A binder for this site had to cover exposed hydrocarbon while satisfying the polar and charged groups scattered through it. The target, an RNA polymerase sigma-70 region 2 domain-containing protein from Eubacteriales, presented a helical face on which isoleucine, leucine and methionine lay among glutamines, lysines and acidic residues. The binder was an antibody Fv. Nothing was measured in a lab: every structure and every outcome was computed.

Target sequence: MTELELVNKAKDGDKEALIQLVMARQHEYYRLAYVYLKQKEDSLDALQDMIIILYKNIQSLKNDEAFFSWSKTILVNCCRQTLKKRNKMVYLSDIEEQDYNEDRNSFGDG

Starting design: VH: QVQLVQSGAEVKKPGSSVKVSCKASGGSIFSVLLAVSWVRQAPGQGLEWMGGILPIYGVANYAQKFQGRVTITADESTSTAYMELSSLRSEDTAVYYCARSRLLSGMDVWGQGTTVTVSS VL: DIQMTQSPSSVSTSVGDRVTITCRASQDIFNLLAWYQQKPGKAPKLLIYDASKLQSGVPSRFSGSGSGTDFTLTISTLQPEDFATYYCQQYYGWKLTFGGGTKVDIK

Computed backbone of the complex, before any changes:
Amino acid sequence: MTELELVNKAKDGDKEALIQLVMARQHEYYRLAYVYLKQKEDSLDALQDMIIILYKNIQSLKNDEAFFSWSKTILVNCCRQTLKKRNKMVYLSDIEEQDYNEDRNSFGDG
Amino acid sequence: QVQLVQSGAEVKKPGSSVKVSCKASGGSIFSVLLAVSWVRQAPGQGLEWMGGILPIYGVANYAQKFQGRVTITADESTSTAYMELSSLRSEDTAVYYCARSRLLSGMDVWGQGTTVTVSS
Amino acid sequence: DIQMTQSPSSVSTSVGDRVTITCRASQDIFNLLAWYQQKPGKAPKLLIYDASKLQSGVPSRFSGSGSGTDFTLTISTLQPEDFATYYCQQYYGWKLTFGGGTKVDIK
């Protein structure tokens, strides 16, 4: 079965066809996510998130031949969301440490 | 602490089929990005990957050597994966293992193995 | 399909020796390689994943290195329980493949 045939089946709601498309190039997606995230578990989570988004939105794909470039864009967006959450956790952790230390050592933070 | 328990040893005639089961307990094989592989080992030989499945999706993939003779399935209600090998030959005599991995990861849980003997 | 060429096919060695086993992929597989240990009559046991990461419960005398096409498993100080057959395995492609194995025997 060709990639275009699988894209057509996936657009018709065939979840197995979508998974076959993604898994045929699993290394490309993994390496791309790893460039952004540098951690295997986060990279696999981004891949999982991409699959969910693809399943929900593949019907909107106008050019079937663009499936892989489109899916990689979605993956990059998933990676950026992960980085954003990672920065918020670091920021909140820094604020909690700072607030704790300021409460013990200062009068300004309440 | 997921465990994989395989069905018992089988003796088969050439031309027949065998279906080996692999039951998961203490954890699931139906989580996203979990895979179950089937790996065989003929006497005195190395490990040979036959194929695998992503059980939550029901999507299987096969080594070219076994394409057309092997079918890998999974049943969520029983937490069991299956491998069926058809048109058996004497060279199919081997120990058959199931193994679990996360996608793009090593096989960290193995079944105990199932000996299949094909003899006339 | 991605071929994994493992060498040597066997090695005779003594307790306390350093053992080095190599594995070469027919194409770049990044770091997506595992090493397994198998003893007679037993299922394989995962030792190393992602080329260099030690699986939980595996002694630190085992180490892995490499990326791309060339990978190495090292046993720094061989113990009596380390006499076994070792396999590399790639999971870069959707079709997985093992190396041919390296039997580590007592000299």
């Amino acid at each position: 079965m060709t990639e275009l045939e699988l894209v057509n089946k996936a657009k018709d709601g065939d979840k197995e066809a979508l998974i076959q498309l993604v898994m045929a190039r699993q290394h490309e997606y993994y390496r791309l996510a790893y460039v952004y995230l540098k951690q295997k578990e986060d990279s696999l989570d981004a891949l999982q998130d991409m699959i969910i988004i693809l399943y929900k939105n593949i019907q909107s794909l106008k050019n079937d031949e663009a499936f892989f470039s489109w899916s990689k864009t979605i993956l990059v967006n998933c990676c950026r969301q992960t980085l954003k959450k990672r920065n918020k956790m670091v920021y909140l952790s820094d604020i909690e440490e700072q607030d704790y230390n300021e409460d013990r050592n200062s009068f300004g933070d309440g | 602490q997921v465990q994989l328990v395989q069905s018992g040893a089988e003796v088969k005639k050439p031309g027949s089929s065998v279906k080996v089961s692999c039951k998961a307990s203490g954890g699931s094989i139906f989580s996203v990005l979990l895979a179950v592989s089937w790996v065989r080992q003929a006497p005195g030989q190395g490990l040979e990957w036959m194929g695998g499945i992503l059980p939550i999706y029901g999507v299987a993939n096969y080594a070219q050597k076994f394409q057309g003779r092997v079918t890998i399935t999974a049943d969520e209600s029983t937490s069991t994966a299956y491998m069926e090998l058809s048109s058996l030959r004497s060279e199919d005599t081997a120990v058959y293992y199931c193994a679990r991995s996360r996608l793009l990861s090593g096989m960290d849980v193995w079944g105990q193995g199932t000996t299949v003997t094909v003899s006339s | 399909d991605i071929q994994m060429t493992q060498s040597p096919s066997s090695v005779s060695t003594s307790v306390g020796d350093r053992v080095t086993i190599t594995c070469r992929a027919s194409q770049d597989i990044f770091n997506l390689l595992a090493w397994y240990q198998q003893k007679p009559g037993k299922a394989p046991k995962l030792l190393i994943y992602d080329a260099s990461k030690l699986q939980s419960g595996v002694p630190s005398r085992f180490s892995g290195s490499g990326s791309g096409t060339d990978f190495t498993l090292t046993i720094s100080t061989l113990q009596p329980e380390d006499f076994a057959t070792y396999y590399c395995q790639q999971y870069y492609g959707w079709k997985l493949t093992f190396g041919g194995g390296t039997k580590v025997d007592i000299k």

Numbering ran sequentially along each chain, with no antibody scheme applied, and binder residues are marked VH or VL. In the starting model, CDR-H2 lay over target E16, I19 and M23, while CDR-H1 met target L44 and Q48. CDR-H3 reached from target M23 across to K40 and E41, and the VL loops covered an area that included target Q26, H27, Y30 and K40. This design was the current lead when the steps began.

In step 1, VH Y57D/VL D28L left the Fv a much weaker predicted binder. VH Y57, in CDR-H2, had rested against target I19, and VL D28, in CDR-L1, had formed a salt bridge with target R31. The variant could not be placed reliably, so its contacts were unknown. The swaps put a charge where the partner was hydrocarbon and hydrocarbon where the partner was charged, and either mismatch could have contributed.

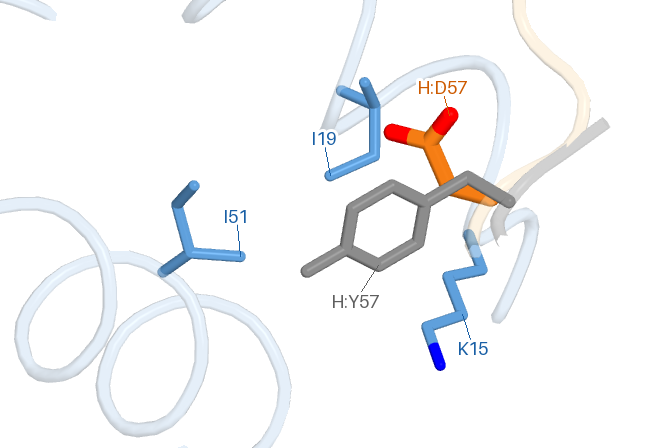
VH Y57D is laid onto the earlier design's pose, with the old side chain gray, the new one orange, and target K15, I19 and I51 blue. The close-ups each come from a single predicted structure, whose polar contacts are dashed; the text follows the consensus of the predictions, so the two can differ.

For step 2, there was reason to expect that VH Y57N made binding weaker. A short, neutral amide replaced the ring that had lain on target I19, and no dependable pose emerged. Since asparagine carries no charge, the loss of nonpolar surface seemed enough to hurt this position.

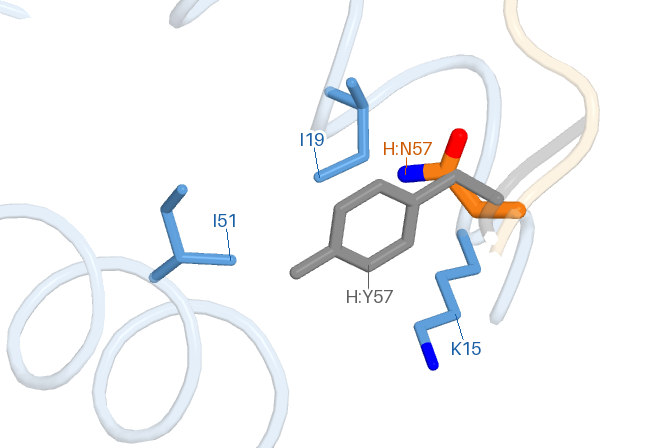
VH Y57N is overlaid on the earlier pose beside target K15, I19 and I51.

Introduced into the current lead at step 3, VH L54P/Y57F produced a loss in modelled binding. These CDR-H2 residues had touched target M23 and I19, respectively, and where their replacements sat was uncertain. Phenylalanine keeps an aromatic ring, whereas proline shortens the side chain's reach and restricts the backbone. That made proline the likelier cause on chemical grounds, though the pair was not separated.

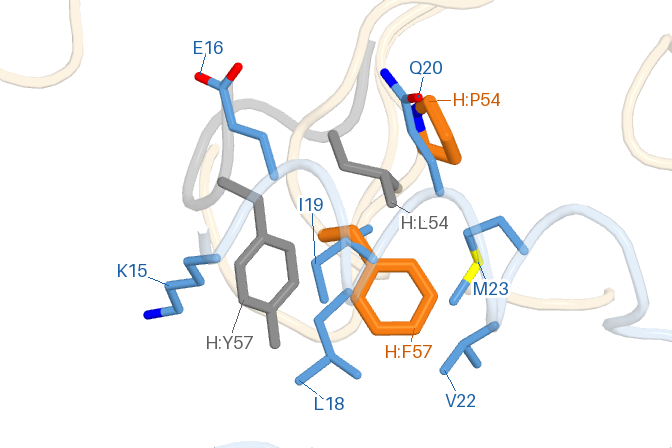
VH L54P/Y57F is superimposed on the earlier pose, with nearby target residues including E16, I19 and M23.

Against the current lead, step 4's VL F30K/Y92S was predicted to lose heavily on binding. VL F30, in CDR-L1, had nestled against target Y30, R31 and Y34. VL Y92, in CDR-L3, had leaned on target H27 and made a backbone hydrogen bond to target Q26. The new complex was too uncertain to read, but both rings were gone, and a lysine near target R31 might have added repulsion.

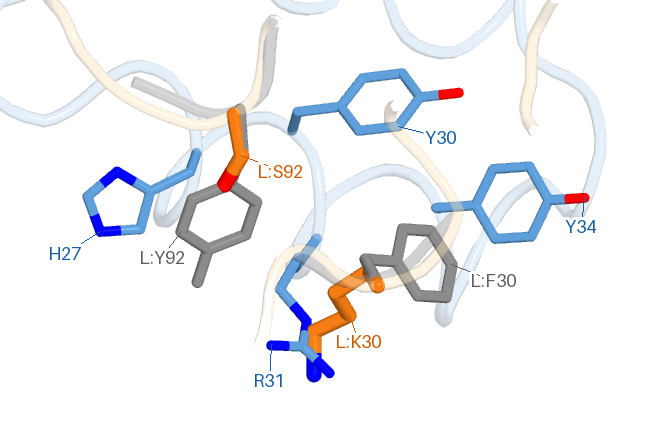
VL F30K/Y92S is set onto the earlier pose next to target H27, Y30, R31 and Y34.

Compared with the current lead, the binder carrying VL D50M in step 5 showed a large loss of computed affinity. The CDR-L2 aspartate had lain against target K40 and formed a salt bridge with it. Methionine can touch a lysine's carbon chain but cannot balance its charge, and the variant found no convincing placement. This single swap suggested that the charge pair was an important anchor.

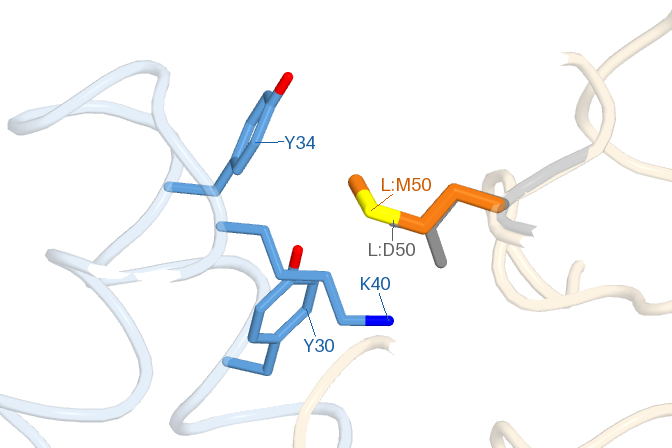
VL D50M is laid onto the earlier pose near target Y30, Y34 and K40.

When VL L32M/G93W was introduced in step 6, the prediction was looser binding. VL L32, in CDR-L1, had contacted target Y30, and VL G93, in CDR-L3, had made a backbone hydrogen bond to target Q26. No trustworthy pose showed what replaced these contacts. Tryptophan in place of glycine could have crowded or reshaped the loop, although the more flexible methionine might also have cost something.

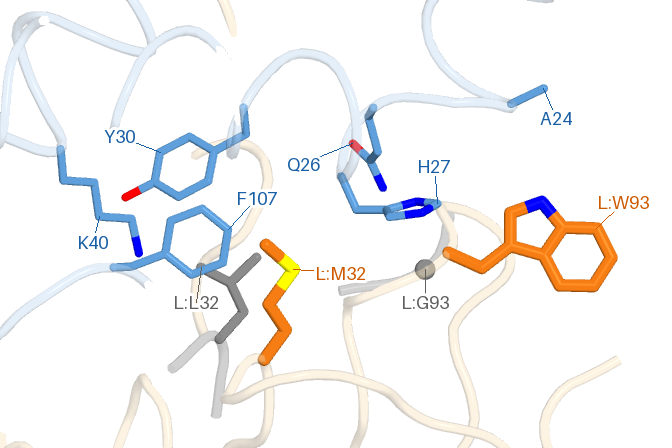
VL L32M/G93W is shown with target residues including Q26, H27, Y30 and K40.

In step 7, VH L104Y/VL L32M left the design a far weaker binder by prediction. VH L104, in CDR-H3, had fitted among target Q26, Y30 and L44, with a backbone hydrogen bond to target K40. Because VL L32 also touched target Y30, both swaps altered that ring's surroundings. The variant's position was unresolved, so a poor fit for the rigid tyrosine remained only a possibility.

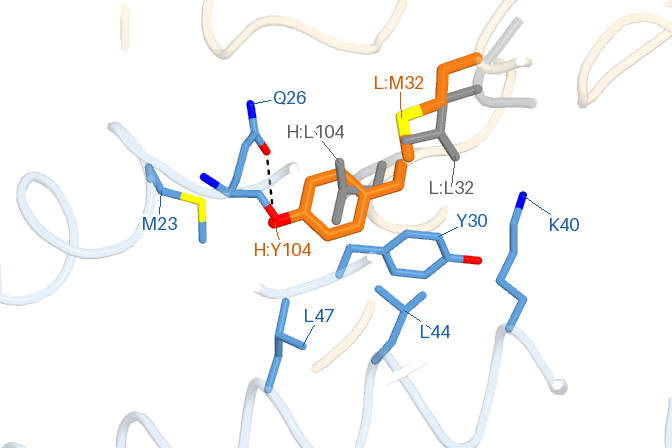
VH L104Y/VL L32M appears among target M23, Q26, Y30, K40, L44 and L47.

At step 8, VH Y57M was expected to make binding much weaker. Methionine offered a nonpolar replacement for the ring on target I19, yet the Fv had no well-defined pose. Taken with the aspartate and asparagine variants, this suggested that hydrophobicity alone was insufficient and that the flat, rigid shape of a ring mattered.

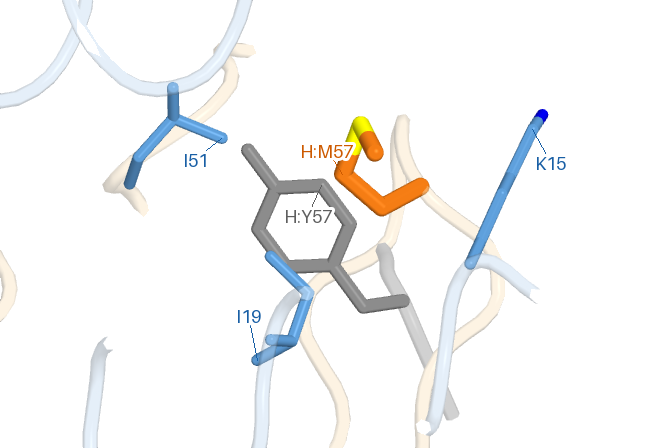
VH Y57M is drawn with target K15, I19 and I51.

Placed in the current lead at step 9, VH I56F/Y57F produced a large gain in predicted binding. VH F57 kept the contact with target I19 and also reached target I51, while VH position 56 had no persistent target contact before or after. Elsewhere, VH L33 picked up target Q48, and VH S105 lost its hydrogen bond to target K40. Removing the hydroxyl plausibly let the ring settle between the isoleucines, but VH F56 could have helped by shaping the loop. VH Y57F had also been part of the losing pair in step 3, so its companion swap evidently mattered. Both swaps were carried forward.

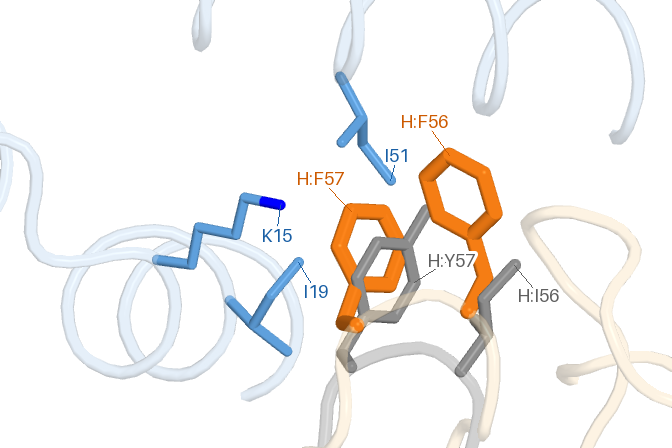
VH I56F/Y57F is shown alongside target K15, I19 and I51.

Against this new lead, VH L33D/R102E lost on modelled binding in step 10. VH L33, in CDR-H1, had covered target L44 and Q48, whereas aspartate only grazed the glutamine. VH R102, in CDR-H3, had formed salt bridges with target E41 and D45 and lain along target L44, but glutamate held no lasting contact. Adding acids opposite an acidic patch probably brought repulsion on top of the lost packing.

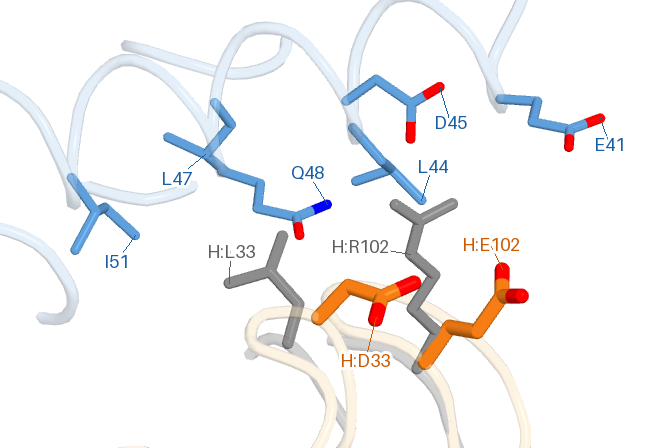
VH L33D/R102E is pictured with target E41, L44, D45, L47, Q48 and I51.

Relative to the current lead, the binder carrying VH A35I in step 11 showed a gain in computed affinity. Neither residue at this CDR-H1 position made steady contact with the target. Elsewhere, VH V32 gained target I51 and I52, and VH F57 gained target K15, while VH L104 drew away from target Q26 and L44, and VL F30 from target Y30. The larger side chain may have adjusted the loops from within, but the contacts did not establish why the trade paid off. The swap joined the current lead.

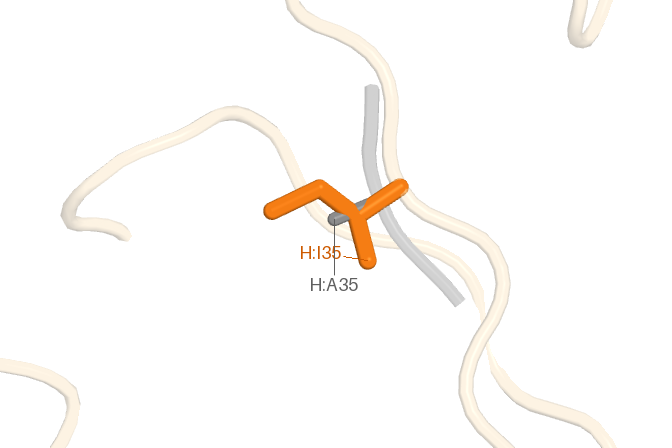
VH A35I is shown with no target residue near enough to draw.

With VH L104R/VL Y92E introduced in step 12, the prediction was tighter binding. VH R104 kept leucine's contact with target Y30 and its backbone hydrogen bond to target K40. It also restored packing against target Q26 and L44 and added hydrogen bonds to target Q26 and H27. Arginine seemed suited to this mixed patch, having a carbon stem for packing and a tip that donates hydrogen bonds.

VL E92 gave up tyrosine's packing on target H27, and its backbone hydrogen bond, which had by then moved to that histidine, returned to target Q26. VH F57 exchanged target K15 for Y55, VH V59 picked up target K15, and VL F30 met target H27. The contacts pointed toward the arginine, but neither swap was tested alone. Both were kept.

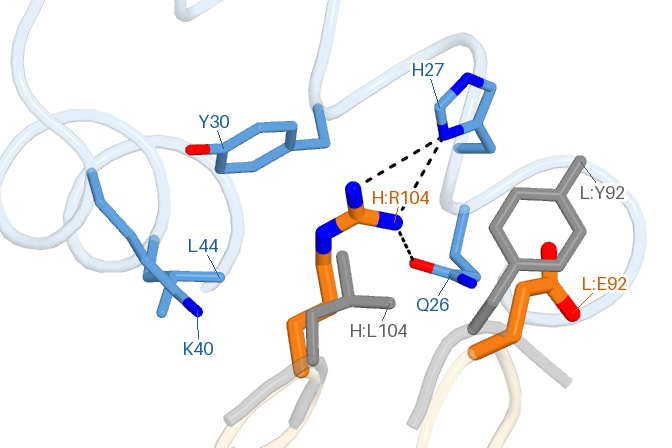
VH L104R/VL Y92E is drawn among target Q26, H27, Y30, K40 and L44.

In step 13, VH R104D left the Fv a much weaker binder in the computation. The arginine had spanned target Q26, H27, Y30 and L44, and the aspartate variant could not be positioned with confidence. Aspartate is short and oppositely charged, and its carboxylate donates no hydrogen bonds, so lost reach and changed chemistry were both plausible causes.

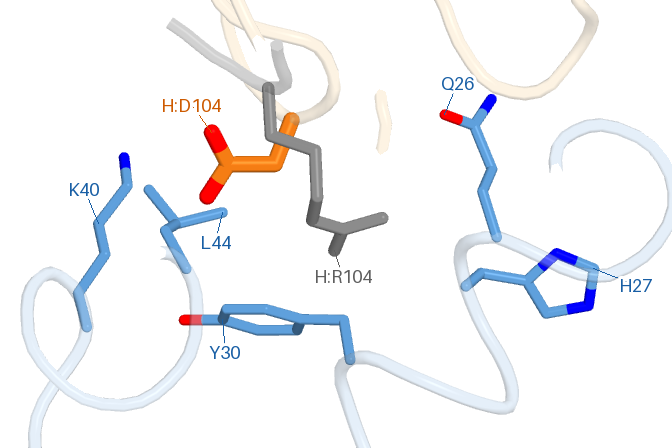
VH R104D is drawn among target Q26, H27, Y30, K40 and L44.

Step 14 gave reason to expect that VL W94K made binding far weaker. The CDR-L3 tryptophan had covered target I19 and M23, while lysine found no stable partner. VH F56 gained a backbone hydrogen bond to target K15, and VH F57 shifted from target Y55 to K15. Meanwhile, VH V59 lost target K15 and VH R104 stopped packing against target Q26. A flexible, charged chain was apparently a poor substitute for a broad ring over this nonpolar patch.

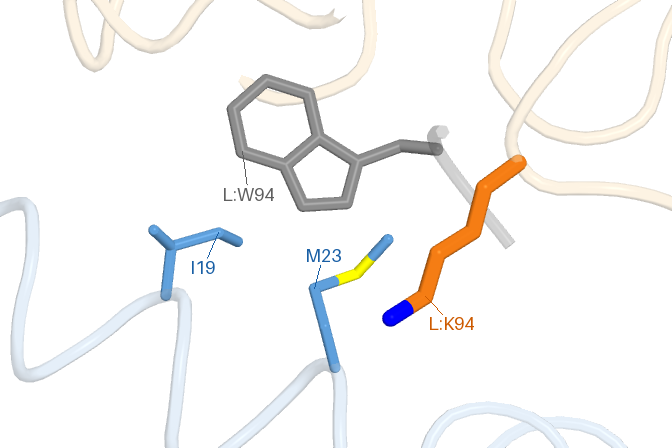
VL W94K appears beside target I19 and M23.

Introduced into the current lead at step 15, VH L33H/L103T produced a large loss in predicted binding. VH L33 had lain against target L44 and Q48, and VH L103, in CDR-H3, against target M23. Both leucines gave way to more polar residues, which probably weakened the hydrophobic fit, though there was no reliable pose to confirm it.

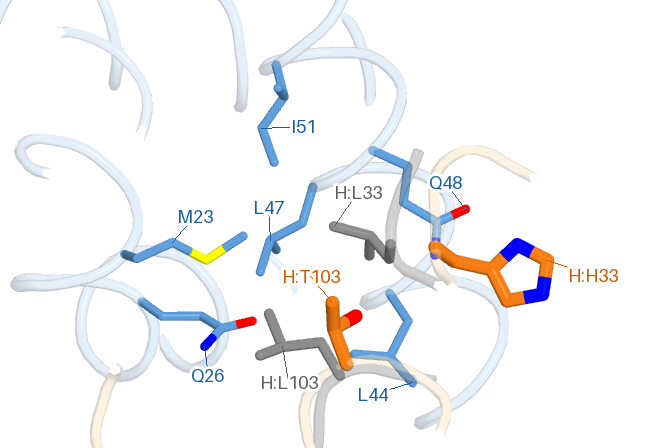
VH L33H/L103T is shown with target M23, Q26, L44, L47, Q48 and I51.

Against the current lead, VH L103T alone was computed to lose by a wide margin in step 16. Threonine still touched target M23 and formed a hydrogen bond to target Q26, but VH R104 lost its own bond to that glutamine. VH L33 gained a contact with target I51. The new hydrogen bond thus seemed merely to replace an existing one, while the smaller side chain presumably covered the methionine less well. This swap sufficed for a large loss without the histidine of step 15.

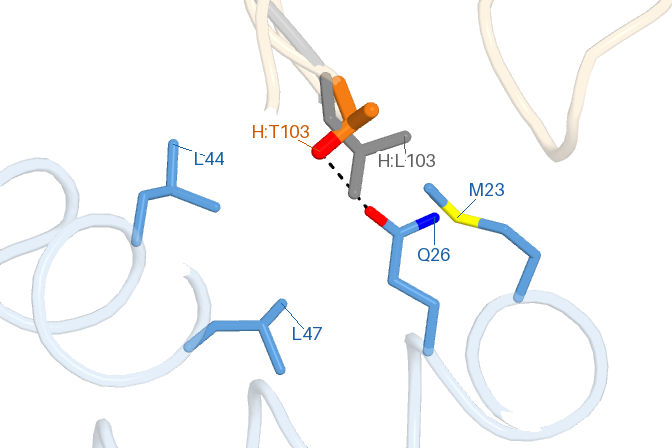
VH L103T is pictured near target M23, Q26, L44 and L47.

In comparison with the current lead, the binder carrying VL F30Y/G93I in step 17 showed a loss of predicted affinity. VL Y30 stayed against target H27 and added a hydrogen bond to it, while VL I93, like the glycine before it, only brushed target Q26. VH L103 gained target Q26, but VH V32 lost target I51 and VL W94 lost target I19. The lost packing may have outweighed the new bond. As in step 6, a bulky replacement for the glycine was a suspect that had not been isolated.

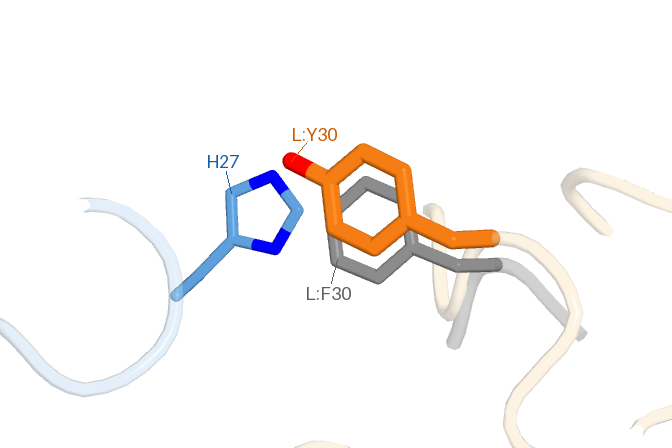
VL F30Y is shown next to target H27.

The best design overall was the lead from step 12, which carried VH A35I/I56F/Y57F/L104R and VL Y92E. It was predicted to bind far better than the start, and its interface was modelled with confidence.

Final design: VH: QVQLVQSGAEVKKPGSSVKVSCKASGGSIFSVLLIVSWVRQAPGQGLEWMGGILPFFGVANYAQKFQGRVTITADESTSTAYMELSSLRSEDTAVYYCARSRLRSGMDVWGQGTTVTVSS VL: DIQMTQSPSSVSTSVGDRVTITCRASQDIFNLLAWYQQKPGKAPKLLIYDASKLQSGVPSRFSGSGSGTDFTLTISTLQPEDFATYYCQQYEGWKLTFGGGTKVDIK

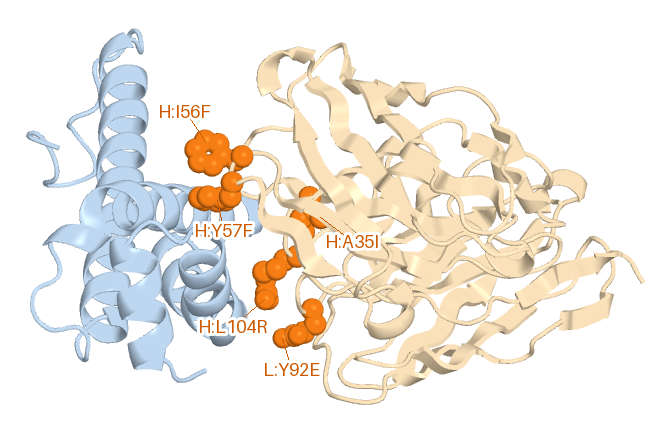
The whole final complex is shown with the target pale blue, the binder pale orange, and the side chains that differ from the start as orange spheres.

The predictions favored broad nonpolar cover over target I19, M23 and I51. That meant an aromatic ring at VH 57, best as phenylalanine together with VH F56, along with tryptophan at VL 94 and leucine at VH 103. VH L54 and V59 added aliphatic contact at target I19, and VH V32 and L33 extended the cover along target L44, Q48, I51 and I52. Isoleucine at VH 35 helped without steadily touching the target.

Around that cover, the predictions favored matched polar partners: an acid at VL 50 for target K40, arginine at VH 102 for target E41 and D45, and a long hydrogen-bond donor at VH 104 for target Q26 and H27, supplied by the arginine that arrived with VL E92. They disfavored giving up the ring at VH 57, putting polar residues at VH 103 or VL 94, removing the acid at VL 50, and placing an acid at VH 104. Paired swaps argued more tentatively against acids at VH 33 and 102, proline at VH 54, and bulk at VL 93. An added hydrogen bond did not improve predicted binding when established packing or a neighbor's bond was lost along with it.